Designing a helical minibinder against a Streptomyces ArsR/SmtB family transcription factor

The site on this target poses a problem of mixed chemistry: a spread of greasy helical surface, bordered by charged and polar side chains. An 86-residue binder with two helices has to cover the first while accommodating the second. All structures and binding effects here come from computation, and none is measured.

Target sequence: MVVHHPVAWHSRPESIDEMQRRLTILSDPARLALCRHLVNEAITTSDLARRMSMTRPQVSRHLAKLRAAGVLTSRRSGRYVYHRVDADTVMRIGVELLRAIER

Starting binder: MEESEEERELNRKYYKLLKRFLKFQDALLDAMEEGSSGGDDDDDDDDDEEEEESREETIKWFKEFRKWFKKFIKRFEKRLEEEEED

In silico complex, binder last:
Amino acid sequence: MVVHHPVAWHSRPESIDEMQRRLTILSDPARLALCRHLVNEAITTSDLARRMSMTRPQVSRHLAKLRAAGVLTSRRSGRYVYHRVDADTVMRIGVELLRAIER
Amino acid sequence: MEESEEERELNRKYYKLLKRFLKFQDALLDAMEEGSSGGDDDDDDDDDEEEEESREETIKWFKEFRKWFKKFIKRFEKRLEEEEED
Repeated sequence: MVVHHPVAWHSRPESIDEMQRRLTILSDPARLALCRHLVNEAITTSDLARRMSMTRPQVSRHLAKLRAAGVLTSRRSGRYVYHRVDADTVMRIGVELLRAIER
Repeated sequence: MEESEEERELNRKYYKLLKRFLKFQDALLDAMEEGSSGGDDDDDDDDDEEEEESREETIKWFKEFRKWFKKFIKRFEKRLEEEEED
């Protein structure tokens, strides 16, 4: 028996279709631009909307897709929700891709 | 063998995914480096030593991971070329 972190991430091979969907989400120009901001600092939806010259609903829809791709971290501080893309989460996705290939 | 053709198709799909992810890594690394050095700025954050150290470590890790990832892609590319000769 091997000691595992939460089994869902380590024991389940990602299908190529699942990885393809994640990377398609990350390849969109608007979502990529959001990630460029979010990798440097935690930012609220309102601030992202201003920086990107987008409406708040537009940003929220992009953020929901980034969350589905597994790259977005969100944290409540007071009455605001701050979003960030953590570099280690991005590296973890890369490891998952490589593990899928080696199997 | 007939099964190797399915494996070749799958490997080509993986190769495309690897390259797309590398582009994503490049874009993020570029953004991280712009935030620290591309600033050309008068803004020398002397008081944020803890935050700057963490940022430098993150960039270092990301660069090392990217370097390792590129080596994997190079090996994978060679395997694809060899399989095309059969």

Each variant is compared with the parent sequence, the best design so far. Edited residues belong to the binder, and the residues they touch belong to the target.

Glycine 35, on the first helix, only grazes target Asn40. Does changing it to arginine enhance predicted affinity?

Result: Yes, enhanced, and this variant becomes the parent sequence. Arginine lies against Asn40 and hydrogen bonds to its backbone, so the gain probably comes from reaching a polar edge that glycine cannot.

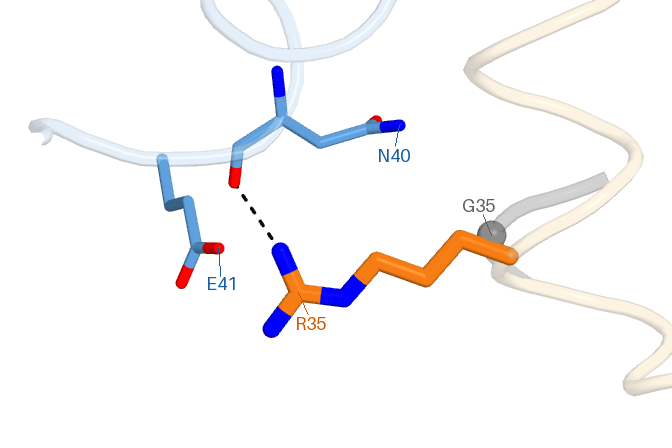
Glycine 35 to arginine near Asn40 and Glu41, with the old side chain gray, the new one orange and target residues blue. In every panel, a dashed line is a polar contact in that particular model; the text follows the consensus of the predictions, so the two can differ.

Arg20 touches Leu23 and hydrogen bonds to Thr24, while Phe21 sits against Leu23, Val90, Ile93 and Gly94. What is expected of arginine 20 to methionine with phenylalanine 21 to tryptophan?

Result: Probably diminished binding. Methionine loses the hydrogen bond, while tryptophan adds Met91, Leu97 and a bond to the Val90 backbone. The larger ring may fit awkwardly despite these contacts, but neither edit is isolated.

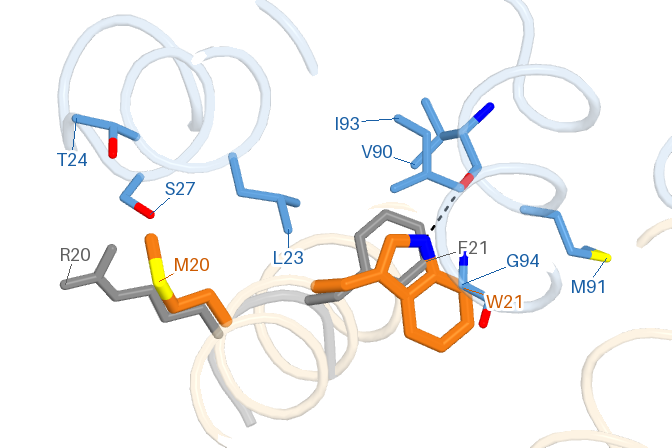
Arginine 20 to methionine and phenylalanine 21 to tryptophan near Leu23, Thr24 and Val90.

Leu18 contacts Leu97 and Ile101, and Arg35 holds Asn40. Is leucine 18 to isoleucine with arginine 35 to isoleucine predicted to be affinity-enhancing, affinity-reducing or neutral?

Result: Affinity-reducing. Ile18 loses Leu97, and Ile35 touches Asn40 without the hydrogen bond. Either loss could be responsible.

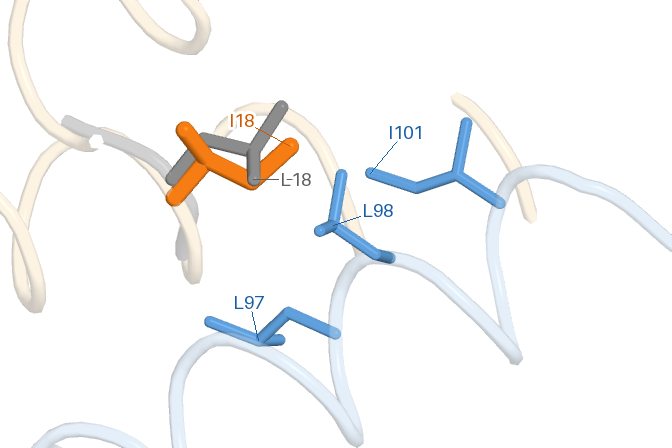
Leucine 18 to isoleucine near Leu97, Leu98 and Ile101.

Phe76, on the second helix, rests on Ile101. Does phenylalanine 76 to glutamine retain, exceed or fall short of the parent's predicted binding?

Result: It falls far short, with no reliable bound structure. A polar amide is presumably poor cover for isoleucine, and the ring may also support the binder's own core.

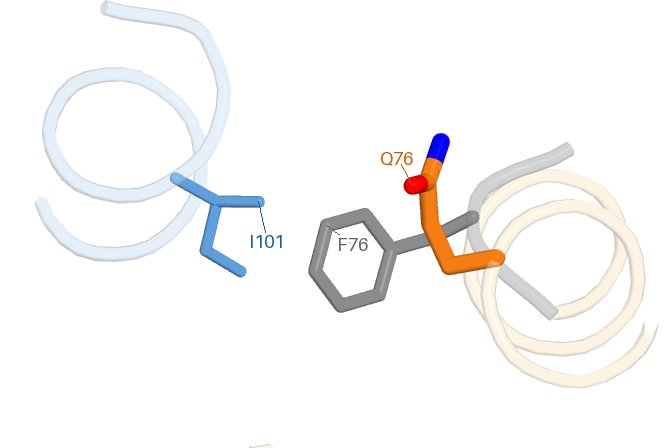
Phenylalanine 76 to glutamine near Ile101.

Asp30 forms a salt bridge with Arg36, while Ala31 touches Arg36 and bonds through its backbone to Asn40. Do aspartate 30 to proline and alanine 31 to valine improve modelled binding?

Result: No, it is much worse. Valine keeps alanine's contacts, but Arg36 loses its salt bridges to both position 30 and binder Glu34. Proline may distort the helix, though valine could contribute too.

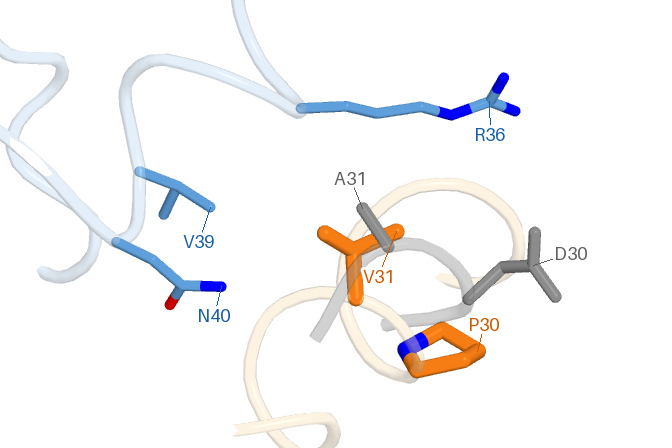
Aspartate 30 to proline and alanine 31 to valine near Arg36, Val39 and Asn40.

Phe72, on the second helix, touches Leu98, Ile101 and Glu102. Does phenylalanine 72 to tyrosine enhance predicted affinity?

Result: No, it is comparable, so the parent stays. Tyrosine hydrogen bonds to Glu102 but gives up Ile101, plausibly an even trade.

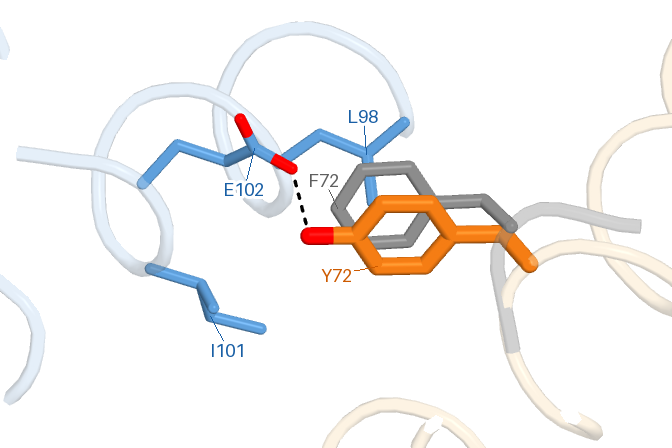
Phenylalanine 72 to tyrosine near Leu98, Ile101 and Glu102.

Ala31 lies by Arg36 and Asn40, and Phe62 covers Ala87, Val90 and Met91. What is the expected outcome of alanine 31 to glycine with phenylalanine 62 to tryptophan?

Result: Probably greatly diminished binding, with no dependable placement on the target. Glycine could loosen the helix, tryptophan could crowd its neighbours, or both.

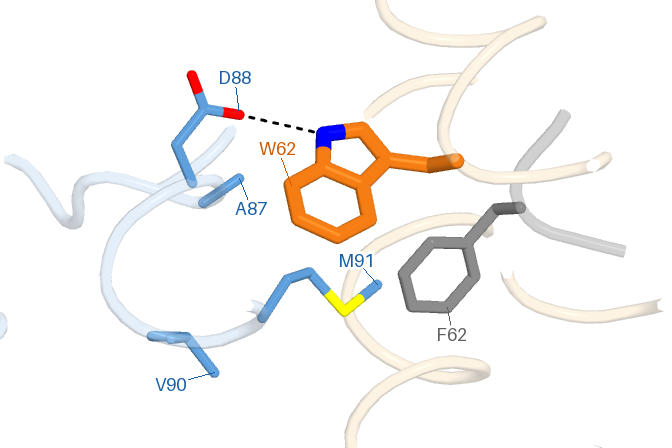
Phenylalanine 62 to tryptophan near Ala87, Val90 and Met91.

Leu28 nestles among Cys35, Val39 and Val90. How would you classify the predicted effect of leucine 28 to phenylalanine?

Result: Strongly affinity-reducing, and the complex cannot be modelled with confidence. Both residues are hydrophobic, which suggests that the rigid ring is too large or the wrong shape.

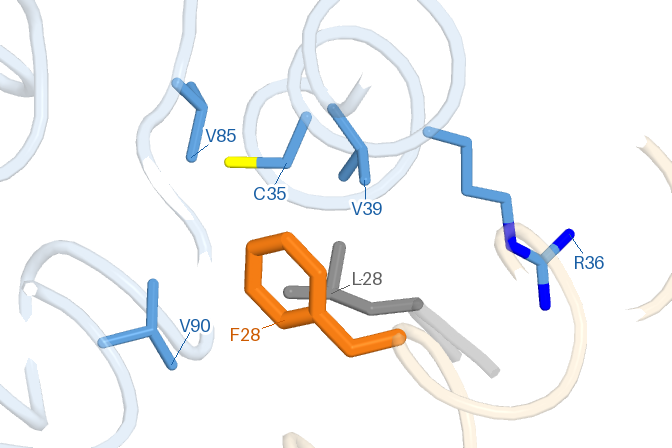
Leucine 28 to phenylalanine near Cys35, Val39 and Val90.

Arg20 meets Leu23 and Thr24, and Phe62 meets Ala87, Val90 and Met91. How does arginine 20 to methionine with phenylalanine 62 to serine compare with the parent in modelled binding?

Result: It retains about the same binding. Methionine touches Leu23 and Thr24, serine scarcely reaches the target, and binder Lys13 gains bonds to Asp17 and Gln20. Neither original side chain seems essential, which casts suspicion on the earlier tryptophan at 21.

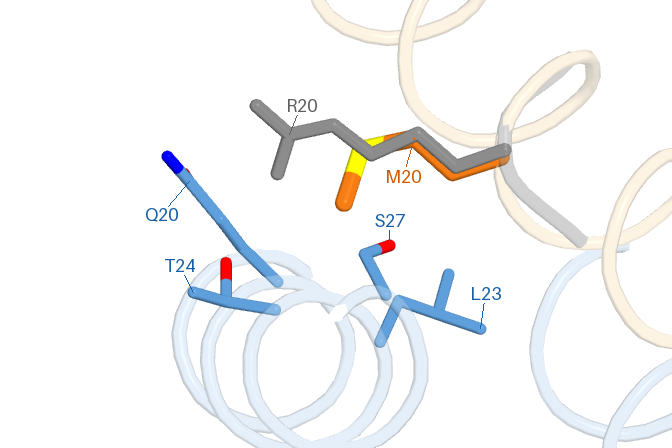
Arginine 20 to methionine near Gln20, Leu23 and Thr24.

Phe21 spans Leu23, Val90, Ile93 and Gly94. Is phenylalanine 21 to leucine predicted to bind better?

Result: No, far worse. Leucine keeps Leu23 and Ile93 but loses Val90 and Gly94. The flat ring probably fills the space over glycine in a way that leucine cannot.

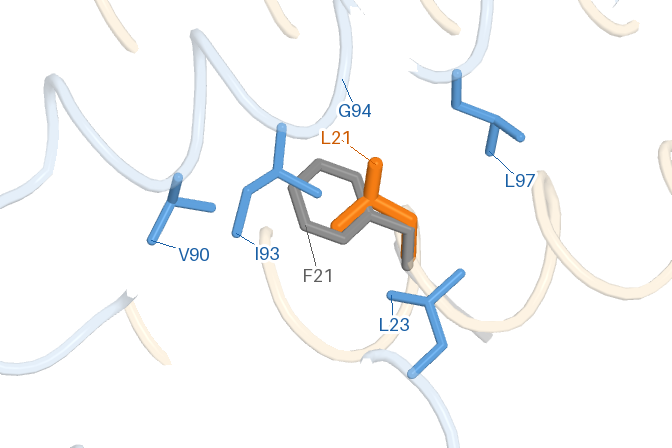
Phenylalanine 21 to leucine near Leu23, Val90, Ile93 and Gly94.

Tyr14 touches Ile16, Ala100 and Ile101, while Asp86, at the binder's tail, has no lasting contact. Does tyrosine 14 to lysine with aspartate 86 to glutamine enhance predicted affinity?

Result: Yes, enhanced, and both edits join the parent sequence. Lysine keeps Ile16 and Ile101 and hydrogen bonds to the Ile101 backbone, while Gln86 stays clear. Binder Lys13 also bonds to Asp17 and Gln20, and binder Phe24 reaches Val71. Lysine's greasy stem and polar tip may suit this helix end, but the edits are not separated.

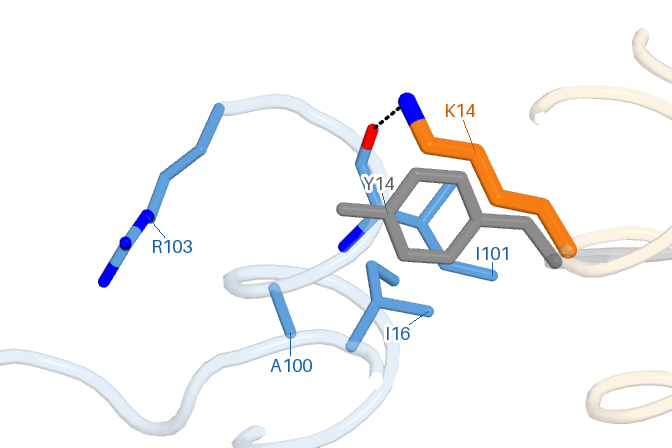
Tyrosine 14 to lysine near Ile16, Ala100 and Ile101.

In this parent, Phe72 still touches Leu98, Ile101 and Glu102. What is expected of phenylalanine 72 to tyrosine now?

Result: Probably unchanged binding. Again, a hydrogen bond to Glu102 replaces the contact with Ile101.

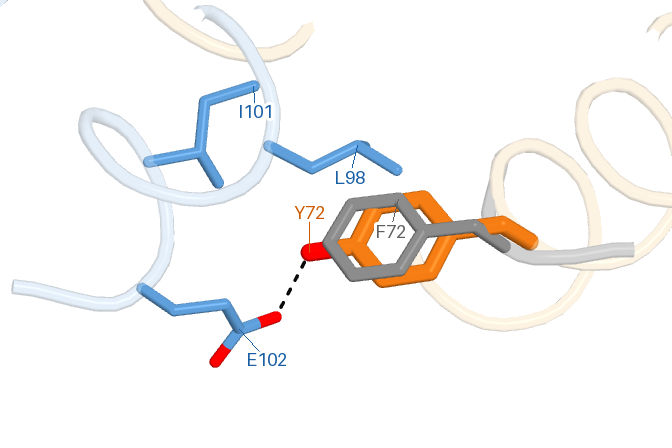
Phenylalanine 72 to tyrosine beside Leu98, Ile101 and Glu102.

Glu83, late in the second helix, sits off the interface. Is glutamate 83 to phenylalanine, together with phenylalanine 72 to tyrosine, predicted to enhance or reduce affinity, or be neutral?

Result: Neutral. Tyr72 touches Leu98 and bonds to Glu102, and Phe83 finds no steady partner.

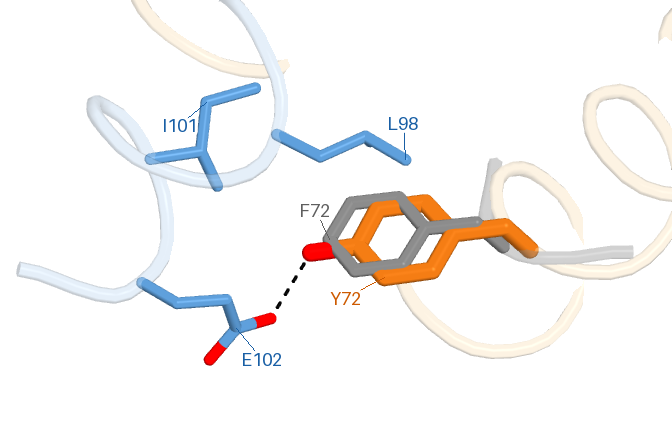
Phenylalanine 72 to tyrosine, shown with Leu98, Ile101 and Glu102.

Asp30 now only brushes Arg36, and Glu83 remains clear. Does aspartate 30 to glutamate with glutamate 83 to phenylalanine retain, exceed or fall short of the parent's predicted binding?

Result: It retains it. The longer glutamate forms a salt bridge with Arg36, and Phe83 stays away. The bridge may add little because water competes for both charges.

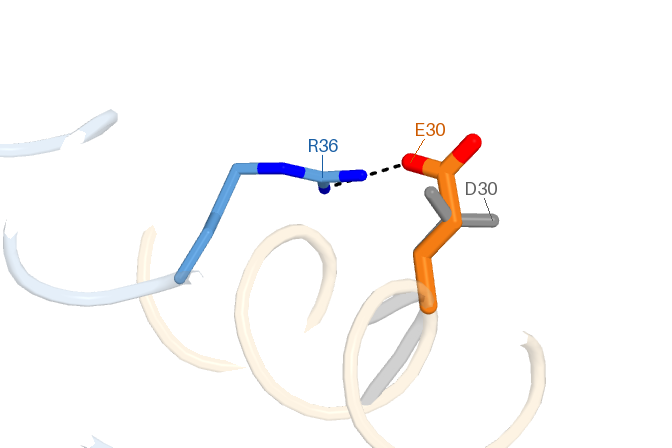
Aspartate 30 to glutamate near Arg36.

Ser36 has no lasting target contact, and Phe72 lies on Leu98, Ile101 and Glu102. Do serine 36 to leucine and phenylalanine 72 to tyrosine improve modelled binding?

Result: No, it stays about the same. Leucine does not engage the target, and tyrosine makes its familiar trade.

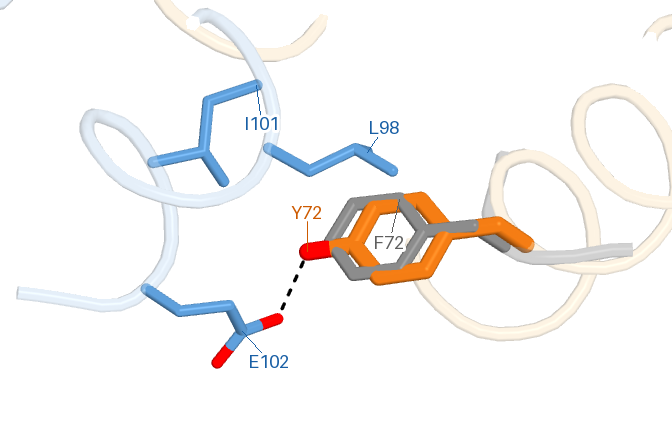
Phenylalanine 72 to tyrosine against Leu98, Ile101 and Glu102.

Phe24 sits among Leu26, Leu32, Cys35, Val71 and Val90. Does phenylalanine 24 to glutamine enhance predicted affinity?

Result: No, it is sharply diminished, and no trustworthy complex emerges. An amide would probably underfill this greasy pocket and lack hydrogen-bonding partners.

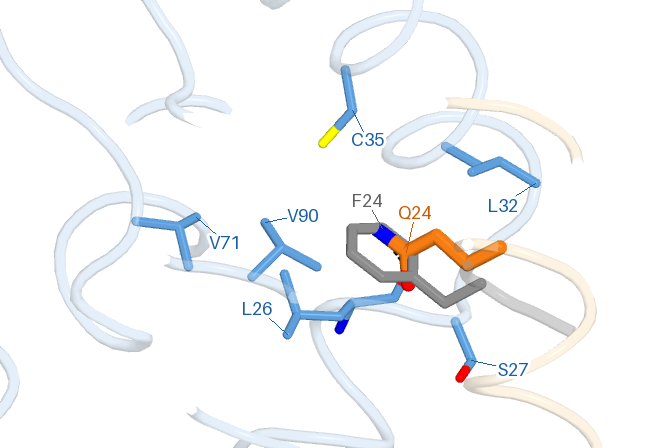
Phenylalanine 24 to glutamine near Leu26, Leu32, Cys35, Val71 and Val90.

Lys13 touches Ile16 and bonds to Asp17 and Gln20, while Ala27 touches Leu32 and bonds through its backbone to Arg36. What is expected of lysine 13 to glutamine with alanine 27 to serine?

Result: Probably unchanged binding. Glutamine loses the Asp17 salt bridge, and serine adds a hydrogen bond to Arg36. The effects may be small or may cancel.

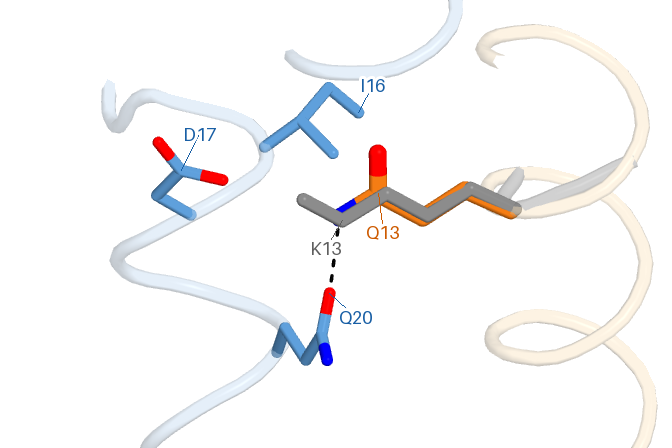
Lysine 13 to glutamine near Ile16, Asp17 and Gln20.

Lys14 contacts Ile16 and Ile101, and Ala31 contacts Arg36 and Asn40. How would you classify the predicted effect of lysine 14 to phenylalanine with alanine 31 to valine?

Result: Strongly affinity-reducing, with no credible bound arrangement. Phenylalanine cannot make lysine's hydrogen bond, and branched valine may crowd the target or strain the helix. The blame cannot be divided.

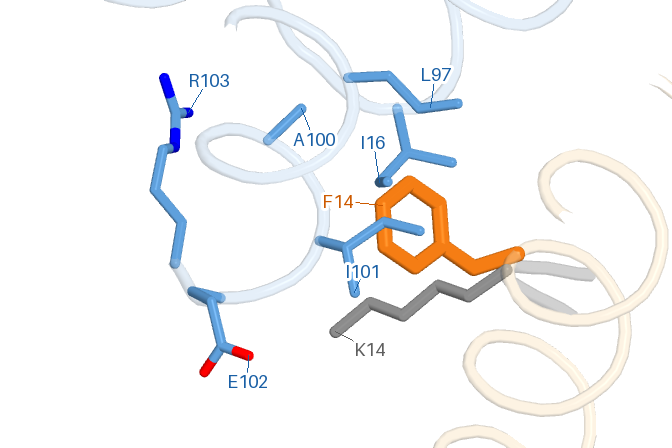
Lysine 14 to phenylalanine, laid onto the earlier design's pose, near Ile16, Ala100 and Ile101.

Leu10 starts out against Ile16 but has no steady contact in this parent. How does leucine 10 to valine compare in predicted binding?

Result: It retains it, presumably because valine also stays off the interface.

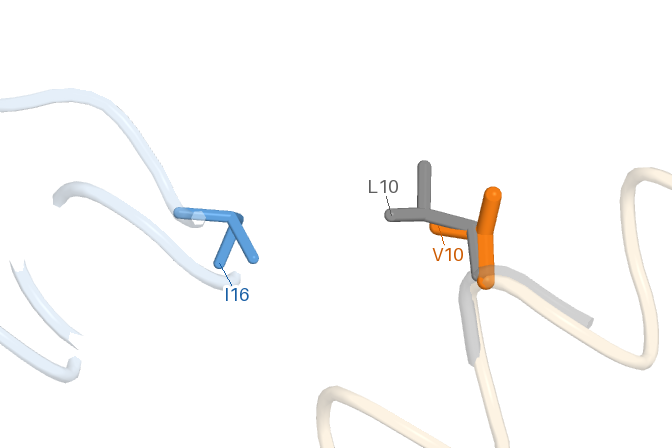
Leucine 10 to valine near Ile16.

The best design carries glycine 35 to arginine, tyrosine 14 to lysine and aspartate 86 to glutamine. It has a confidently modelled interface and is predicted to bind far better than the start.

Final binder: MEESEEERELNRKKYKLLKRFLKFQDALLDAMEERSSGGDDDDDDDDDEEEEESREETIKWFKEFRKWFKKFIKRFEKRLEEEEEQ

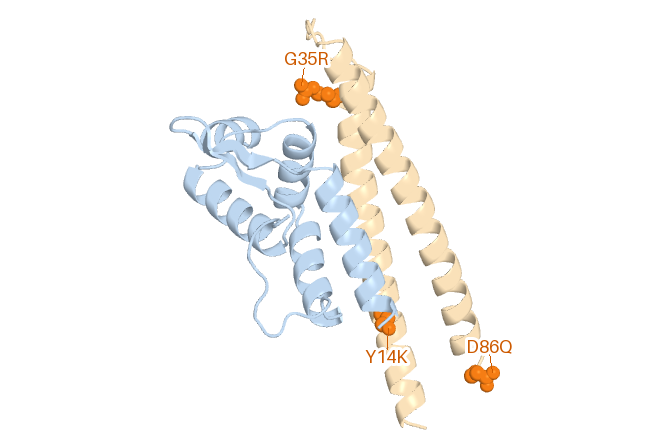
The final complex, with the target pale blue, the binder pale orange and changed side chains as orange spheres.

The predictions favor a closely fitted hydrophobic core on the binder: Phe21 over target Val90 and Gly94, Phe24 in the pocket by Leu26 and Leu32, Leu28 against Cys35 and Val39, and Phe76 on Ile101. At the edges they favor long basic side chains, with Arg35 reaching target Asn40 and, less certainly, Lys14 reaching the Ile101 backbone. Binder position 72 accepts either phenylalanine or tyrosine, and extra polar bonds to target Arg36 bring no clear gain.

They disfavor glutamine at binder positions 24 and 76, leucine at 21 and phenylalanine at 28. Proline at 30, tryptophan at 21 or 62, and replacing Ala31 are also best avoided, although each appears only alongside another edit.